Substitutions in a nanobody designed against an Atopobiaceae lipid transport family protein

The target was a polyketide cyclase/dehydrase/lipid transport protein from Atopobiaceae.

Target sequence: MRVQRAVAASPERVFALIERSVAADMEQAGRKPGPAGIRRGTAYTKSMRTKLGASRSVKVRVEAFDAPHLYEASFTSADGVNRVRYEVESAGGGALVSYEESFEAPTRLGSLNGRIMQRLYAHRAKRRMNALLDVMEAQLAAE

Starting nanobody, numbered sequentially along the chain: QVQLVESGGGLVQPGRSLRLSCAASGYPEDYYYMAWYRQAPGKQRELVASIVLFFFRIYADSVKGRFTISRDNGKNTVYLQMNSLKPEDTAVYYCNVYNGKYWGQGTQVTVSS

The predicted pose of the binder on its target:
């Protein structure tokens, strides 16, 4: 699933916001970016409580980091793998932000349960993806 | 019917900590956006911290490194851990969900000697 948003901010400002958010997520997990900063291969583990009340270990890995144009990360848990990807291009004095998400359920948990989770994920994906772009756009406008 | 119940405010000395909580009920599906805002007397309401989904966190520059936003999806609760409090953190703190649509009534935080 992919959504796009033209924003009145440069690619560098958009990417700096993404980078600050990643750094904040790392810090909450008890990690800080190293002296070289966030880059491809940066990884950390965080704990999250699910809707059903269970704790989940989530392994985060930066799969691509090419400022100010590309960021990709994977989020691996027992429920499957989420992938997020930002592509940022110059556009009309600002930027075009493309945001892409995918989810892949684990086969070991049973293909029926995995397919149900995949369909629920896809059904709600556009709303949450646009909500993320709304927040990014509002934040950039306020800076 | 969405209800937001804030707690954890109070009067504290500079350098101390507080933890704010906001429990959301009647908000059935979309815990995508949860945030804390604050409003000091005579000032506009400003974003303190937000979390989108489970990973996208934003902090105001004035609180970066001191405040931490977190959530518990099982309880539909967002927290704000406020460390190293300063007098300029004095404000009414508001919980917000659904990107500005639903607001709590606020909890007062006063940092004073």
């Amino acid at each position: 699933m992919r959504v796009q948003r033209a924003v009145a901010a440069s690619p560098e400002r958009v990417f700096a916001l993404i980078e600050r958010s990643v750094a904040a997520d790392m810090e909450q997990a008890g990690r800080k970016p190293g002296p070289a900063g966030i880059r491809r291969g940066t990884a950390y583990t965080k704990s999250m409580r699910t809707k059903l009340g269970a704790s989940r270990s989530v392994k985060v890995r930066v799969e691509a980091f090419d400022a100010p144009h590309l960021y990709e990360a994977s989020f691996t848990s027992a429920d499957g793998v989420n992938r997020v990807r930002y592509e940022v291009e110059s556009a009309g004095g600002g930027a075009l932000v493309s945001y892409e998400e995918s989810f892949e359920a684990p086969t070991r948990l049973g293909s029926l349960n995995g397919r149900i989770m995949q369909r629920l994920y896809a059904h709600r994906a556009k709303r949450r993806m646009n909500a993320l772009l709304d927040v990014m756009e509002a934040q950039l406008a306020a800076e | 019917q969405v209800q937001l119940v804030e707690s954890g405010g109070g009067l504290v000395q500079p350098g101390r900590s507080l933890r704010l909580s906001c429990a959301a009920s009647g908000y059935p599906e979309d815990y995508y956006y949860m945030a804390w805002y604050r409003q000091a007397p005579g000032k506009q309401r400003e974003l303190v911290a937000s979390i989108v989904l489970f990973f996208f966190r934003i902090y105001a520059d004035s609180v970066k490194g001191r405040f931490t936003i977190s959530r518990d999806n099982g309880k539909n609760t967002v927290y704000l851990q406020m460390n190293s409090l300063k007098p300029e953190d004095t404000a009414v703190y508001y919980c917000n969900v659904y990107n500005g649509k639903y607001w709590g009534q606020g909890t007062q935080v006063t940092v004073s000697s």

All structures and binding outcomes described here were predicted by computation, and none was measured in an assay.

The first variant, p.Arg57Ile in CDR2, strengthened the modelled interaction and became the incumbent. Arg57 had formed a salt bridge with target Asp25 and a hydrogen bond with Gln28, but it also lay near the target's positively charged Lys46. Isoleucine gave up those side-chain bonds while keeping the backbone hydrogen bond to target Ser21 and contact with Ala24 and Asp25. Relief of charge repulsion may have outweighed the loss.

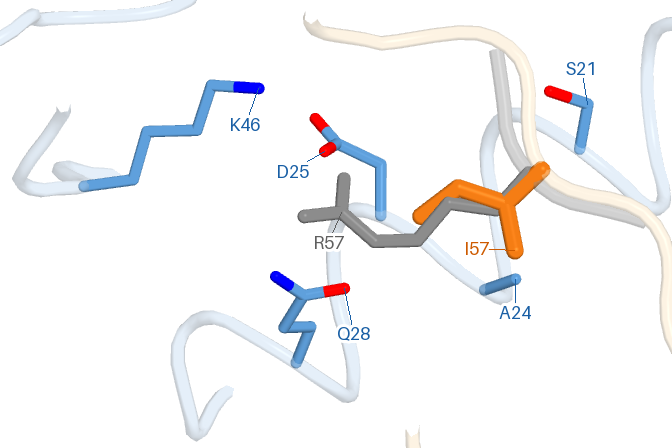
Substitution p.Arg57Ile beside target Ser21, Ala24, Asp25, Gln28 and Lys46, with the old side chain in gray, the new one in orange and target residues in blue. Here and below, any dashes link polar atoms that lie close in one sampled model; some don't hold up in repeat predictions, and the text doesn't count them.

With p.Leu53Gly/p.Phe54Asp, the modelled interaction grew stronger, and both substitutions were carried forward. Gly53 only grazed target Arg128, against which leucine had rested. Asp54 kept the backbone hydrogen bond to target Lys46 and contact with Met48 but no longer reached Phe75, and binder Phe56 lost contact with target Leu17 and Tyr86. These losses did not explain the gain, although an acid might suit the positively charged surroundings.

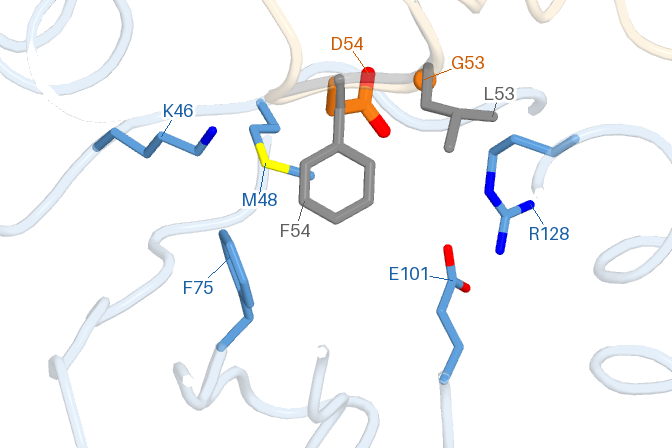
Substitutions p.Leu53Gly/p.Phe54Asp with target Lys46, Met48, Phe75, Glu101 and Arg128.

Variant p.Phe56Leu made the modelled interaction far weaker and was discarded. The phenylalanine had lain against target Ser21, Leu132 and Met136, whereas leucine reached only Leu132. Binder Tyr32 also lost contact with target Ala131, and binder Asn73 with target Arg49 and Lys51. Because leucine is also hydrophobic, the size and flat shape of the ring were probably what this site needed.

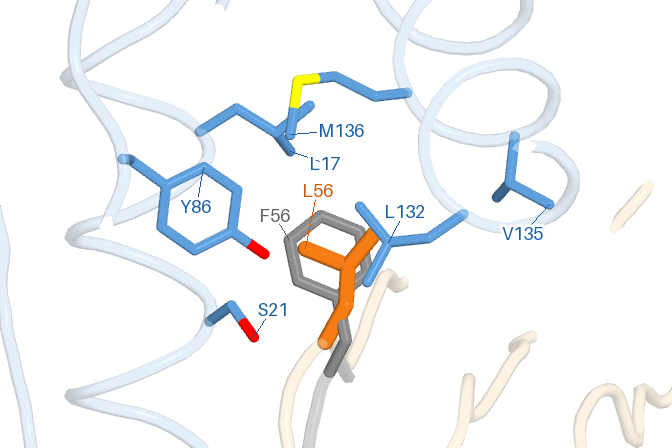
Substitution p.Phe56Leu with target Leu17, Ser21, Tyr86, Leu132, Val135 and Met136.

The CDR1 pair p.Glu29Asp/p.Tyr33Ala weakened the modelled interaction, leaving the incumbent in place. Asp29 gained a salt bridge with target Arg124, where glutamate had merely brushed Lys51. Alanine, however, lost the contact of Tyr33 with target Val135, and binder Phe55 no longer touched target Leu132. The new charge pair may not have compensated for the reduced hydrophobic contact.

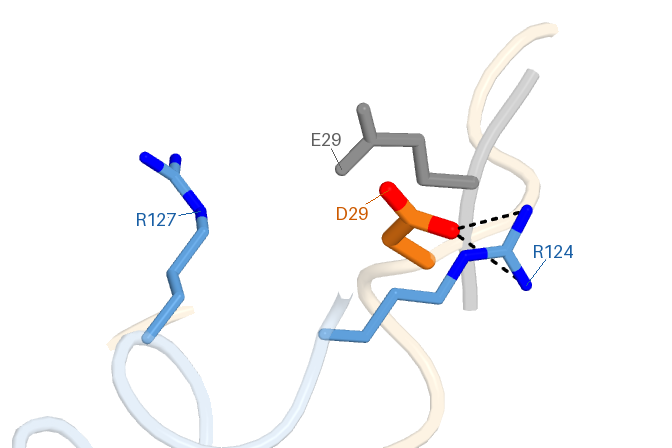
Substitution p.Glu29Asp with target Arg124 and Arg127.

For p.Tyr31Ser/p.Phe55Trp/p.Asn99Val, the modelled interaction was weaker than the incumbent's, and none of the substitutions was kept. Binder position 31 had no stable contact with either side chain, and position 99 in CDR3 remained marginal near target Val135. Trp55 retained the phenylalanine's contacts with target Phe75 and Val84 and added a backbone hydrogen bond to Ser21, but lost Leu132. The larger ring may have fitted less well.

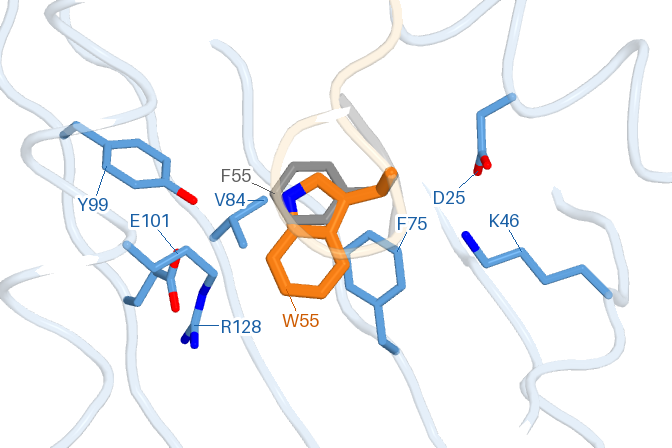
Substitution p.Phe55Trp with target Asp25, Lys46, Phe75, Val84, Tyr99, Glu101 and Arg128.

Variant p.Tyr31Ser/p.Phe55Trp/p.Ile58Leu gave a weaker modelled interaction and was set aside. Ser31 made no lasting contact, and Leu58 met target Leu17 and Gln139 as isoleucine had. Trp55 again lost target Leu132, this time reaching Glu101. Its presence in both weakened variants made tryptophan a plausible cause, though it was never tested alone.

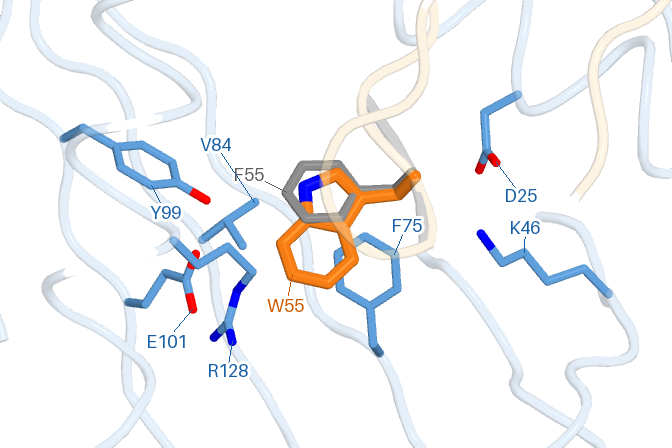
Substitution p.Phe55Trp with target Phe75, Val84, Glu101 and neighbouring residues.

Introducing p.Ile57Val/p.Tyr59Arg strengthened the modelled interaction, and this variant became the incumbent. Val57 kept the backbone hydrogen bond to target Ser21 and contact with Ala24, giving up only Asp25. Arg59 lay against target Ala24, as tyrosine had, and added a salt bridge with Glu27. That pairing on an acidic stretch of helix was the likelier source of the gain, but the two substitutions were not separated.

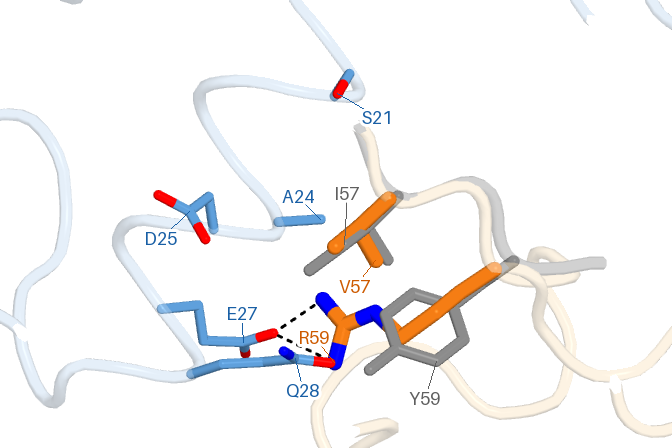
Substitutions p.Ile57Val/p.Tyr59Arg with target Ser21, Ala24, Asp25, Glu27 and Gln28.

The combination p.Tyr31Ser/p.Tyr32Glu/p.Phe55Tyr produced a stronger modelled interaction and was carried forward whole. Tyr32 had simply rested against target Arg128, whereas Glu32 formed salt bridges with Arg124, Arg127 and Arg128. Ser31 lightly touched target Arg127, and Tyr55 preserved the contact with Phe75. Binder Glu29 also gained contact with target Arg127, Asp30 a backbone hydrogen bond to it, and Val52 contact with target Ala131. Placing an acid against this arginine-rich helix probably contributed most, although no variant isolated it.

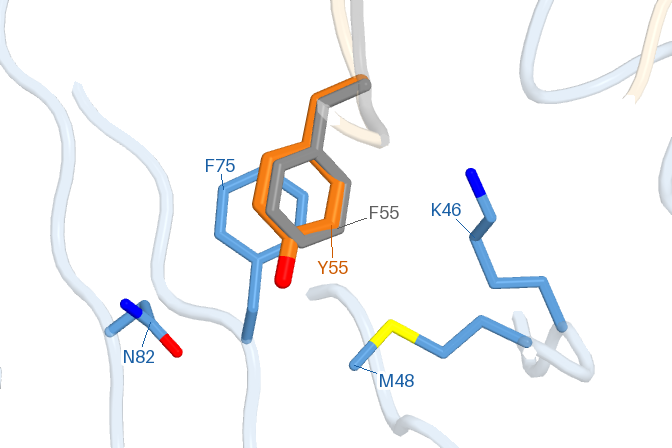
Substitution p.Phe55Tyr with target Lys46, Met48, Phe75 and Asn82.

With p.Asp30Glu/p.Val52Ile, the modelled interaction became weaker, so the incumbent stood. Glu30 retained the salt bridge with target Lys51 and the backbone hydrogen bond to Arg127, while Ile52 met Ala131, Leu132 and Val135 just as valine had. Framework Asn73 of the binder lost contact with target Thr50. The contacts offered little explanation, though the larger side chains may have shifted the fit.

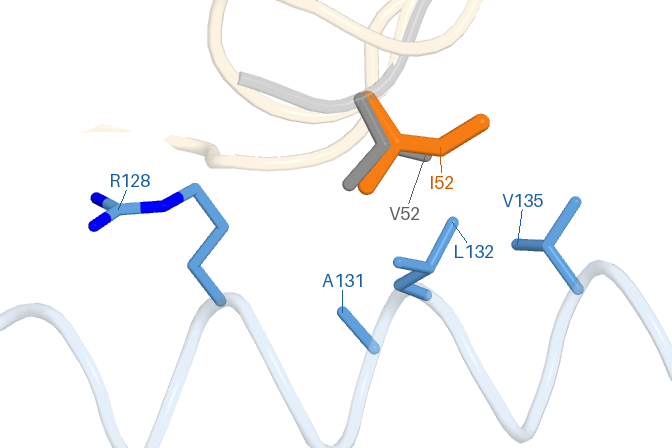
Substitution p.Val52Ile with target Arg128, Ala131, Leu132 and Val135.

Variant p.Ser31Arg/p.Asn99Pro weakened the modelled interaction and was not retained. Arg31 found no stable partner, where serine had grazed target Arg127. In the incumbent, Asn99 formed a hydrogen bond with target Asp134, which proline could not supply. Loss of that bond, a stiffened CDR3 or added positive charge near the target's arginines could each have contributed.

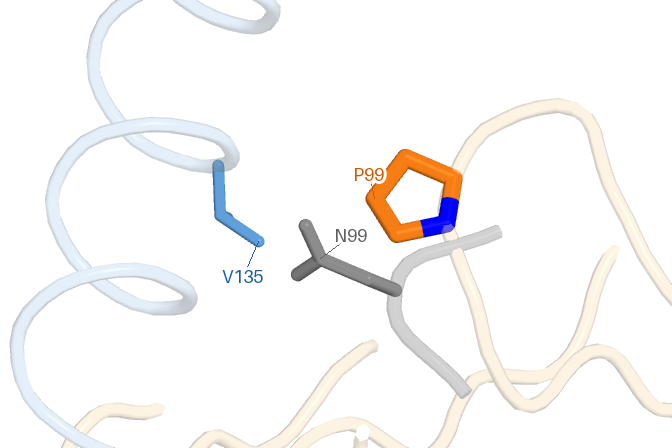
Substitution p.Asn99Pro near target Val135, with the old binder superimposed on the new pose.

The single substitution p.Asp30Leu left the modelled interaction essentially unchanged, and the incumbent kept Asp30. Leucine gave up the salt bridge with target Lys51 but lay against Arg124 and retained the backbone hydrogen bond to Arg127. Binder Asp54 meanwhile gained a salt bridge with target Arg124. Either the Lys51 pairing mattered little or the new contacts offset its loss.

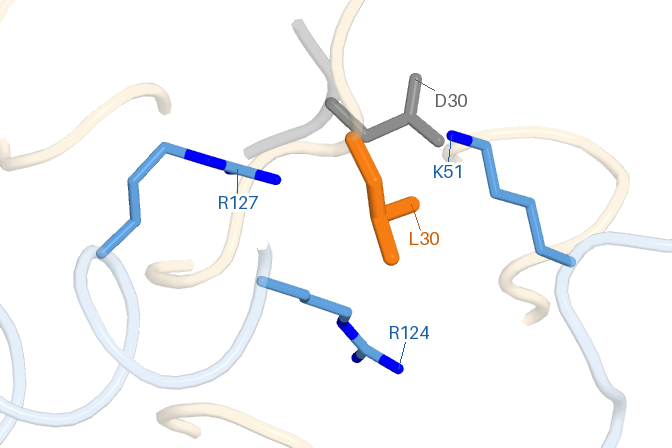
Substitution p.Asp30Leu with target Lys51, Arg124 and Arg127.

For p.Val52Ile/p.Tyr55Val, the modelled interaction was weaker, and the variant was dropped. Ile52 again reproduced the contacts of valine, and Val55 still touched target Phe75. Elsewhere, binder Glu32 lost its salt bridge with target Arg124, and binder Phe56 exchanged target Leu17 for Tyr86. Isoleucine at position 52 had now appeared in two weakened variants, suggesting little room for extra bulk, but removal of the ring at 55 might equally have been responsible.

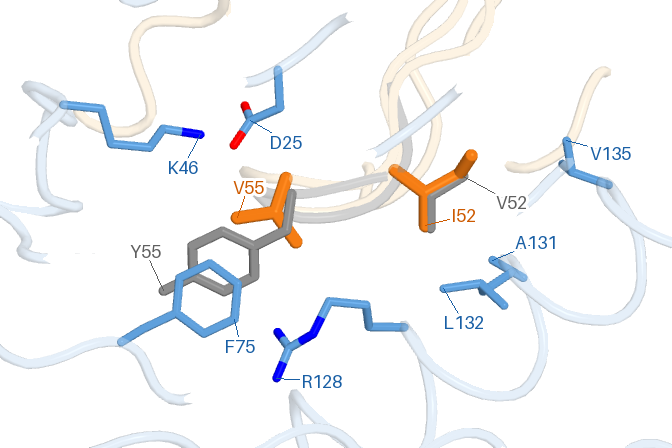
Substitutions p.Val52Ile/p.Tyr55Val with target Phe75, Ala131, Leu132, Val135 and neighbouring residues.

Substituting p.Ser31Ala/p.Ser50Lys weakened the modelled interaction, and the incumbent remained. Ala31 lost the faint contact of serine with target Arg127. Lys50 pressed against target Val135, which Ser50 had scarcely reached, but binder Glu32 lost its salt bridge with target Arg128, and binder Asn73 its contact with target Thr50. A long, charged side chain beside hydrophobic Val135 may have displaced the binder.

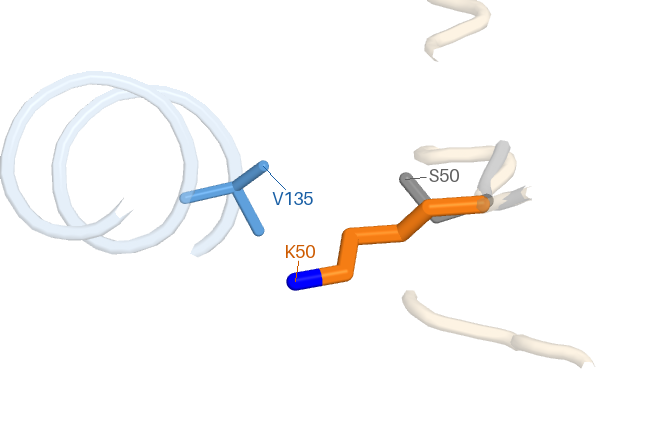
Substitution p.Ser50Lys with target Val135.

With p.Glu29Asp/p.Arg59Tyr, the modelled interaction became far weaker, and both substitutions were rejected. The shorter Asp29 kept the salt bridge with target Arg127 but lost the hydrogen bond that Glu29 made to His123. Restoring Tyr59 traded the salt bridge with target Glu27 for a hydrogen bond to Gln28, and binder Glu32 lost its pairing with target Arg124. The result was consistent with the earlier gain that accompanied Arg59, although polar contacts had been lost in both loops.

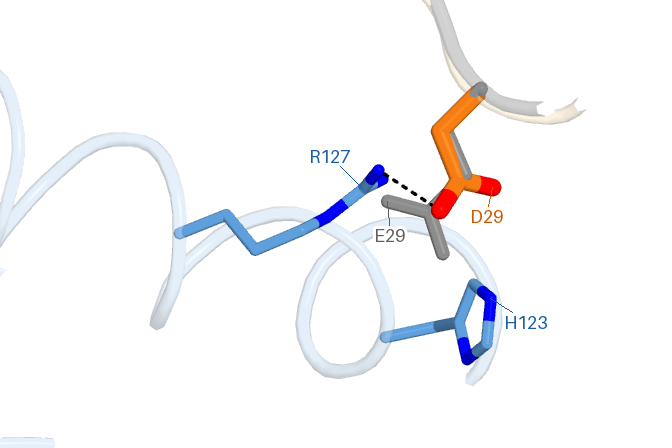
Substitution p.Glu29Asp with target His123 and Arg127.

Variant p.Tyr33Ala/p.Asn99Ser gave a weaker modelled interaction and was not adopted. Alanine made only glancing contact with target Val135, against which Tyr33 had rested, and serine did not reproduce the hydrogen bond of Asn99 to target Asp134. Binder Glu29 and Asp30 also lost their salt bridges with target Arg127 and Lys51, respectively. Tyr33 may therefore have helped to seat CDR1, though both of its replacements came with another substitution.

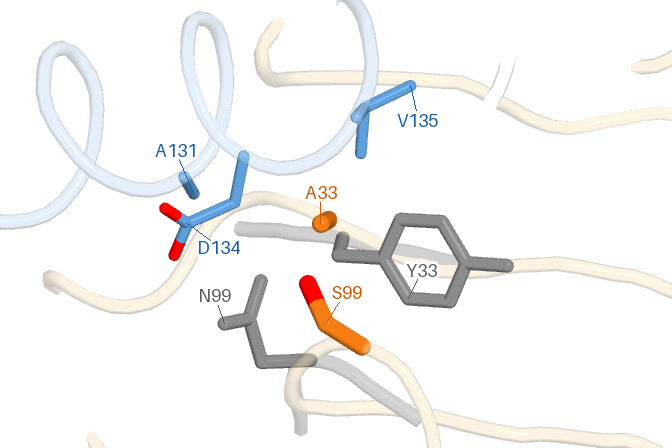
Substitutions p.Tyr33Ala/p.Asn99Ser with target Ala131, Asp134 and Val135.

The best design overall carried p.Tyr31Ser/p.Tyr32Glu/p.Leu53Gly/p.Phe54Asp/p.Phe55Tyr/p.Arg57Val/p.Tyr59Arg. Its modelled interaction was far stronger than that of the starting nanobody, and its interface was predicted with confidence.

Final sequence: QVQLVESGGGLVQPGRSLRLSCAASGYPEDSEYMAWYRQAPGKQRELVASIVGDYFVIRADSVKGRFTISRDNGKNTVYLQMNSLKPEDTAVYYCNVYNGKYWGQGTQVTVSS

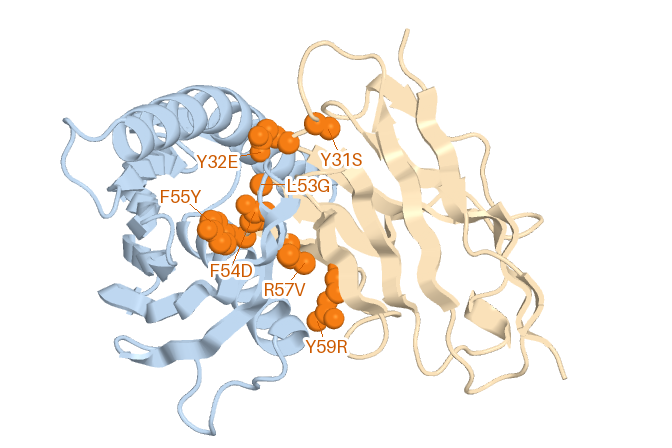
The whole final complex, with the target in pale blue, the binder in pale orange and side chains that differ from the start as orange spheres.

The predictions favored a hydrophobic core in CDR2, flanked by matched charges. The clearest requirement was the ring of binder Phe56 against target Leu17, Ser21, Leu132 and Met136. Around it, the best design placed compact Val52 against target Ala131, Leu132 and Val135, Tyr33 against Val135, Tyr55 against Phe75, and Ile58 against Leu17 and Gln139. Binder Asp54 and framework residues 72 to 74 engaged the target strand running from Lys46 to Thr50.

For charge, the predictions favored acidic Glu29 and Glu32 in the binder facing target Arg124, Arg127 and Arg128, and basic Arg59 facing target Glu27. Binder position 57 was better served by an uncharged, branched side chain than by arginine near target Lys46. Asn99 supplied a hydrogen bond to target Asp134, while position 30 tolerated leucine.

The predictions argued most directly against leucine at binder position 56. On the less certain evidence of combined substitutions, they also disfavored shortening Glu29 or Tyr33, enlarging Val52, placing lysine at 50 or tryptophan or valine at 55, and replacing Arg59 or Asn99.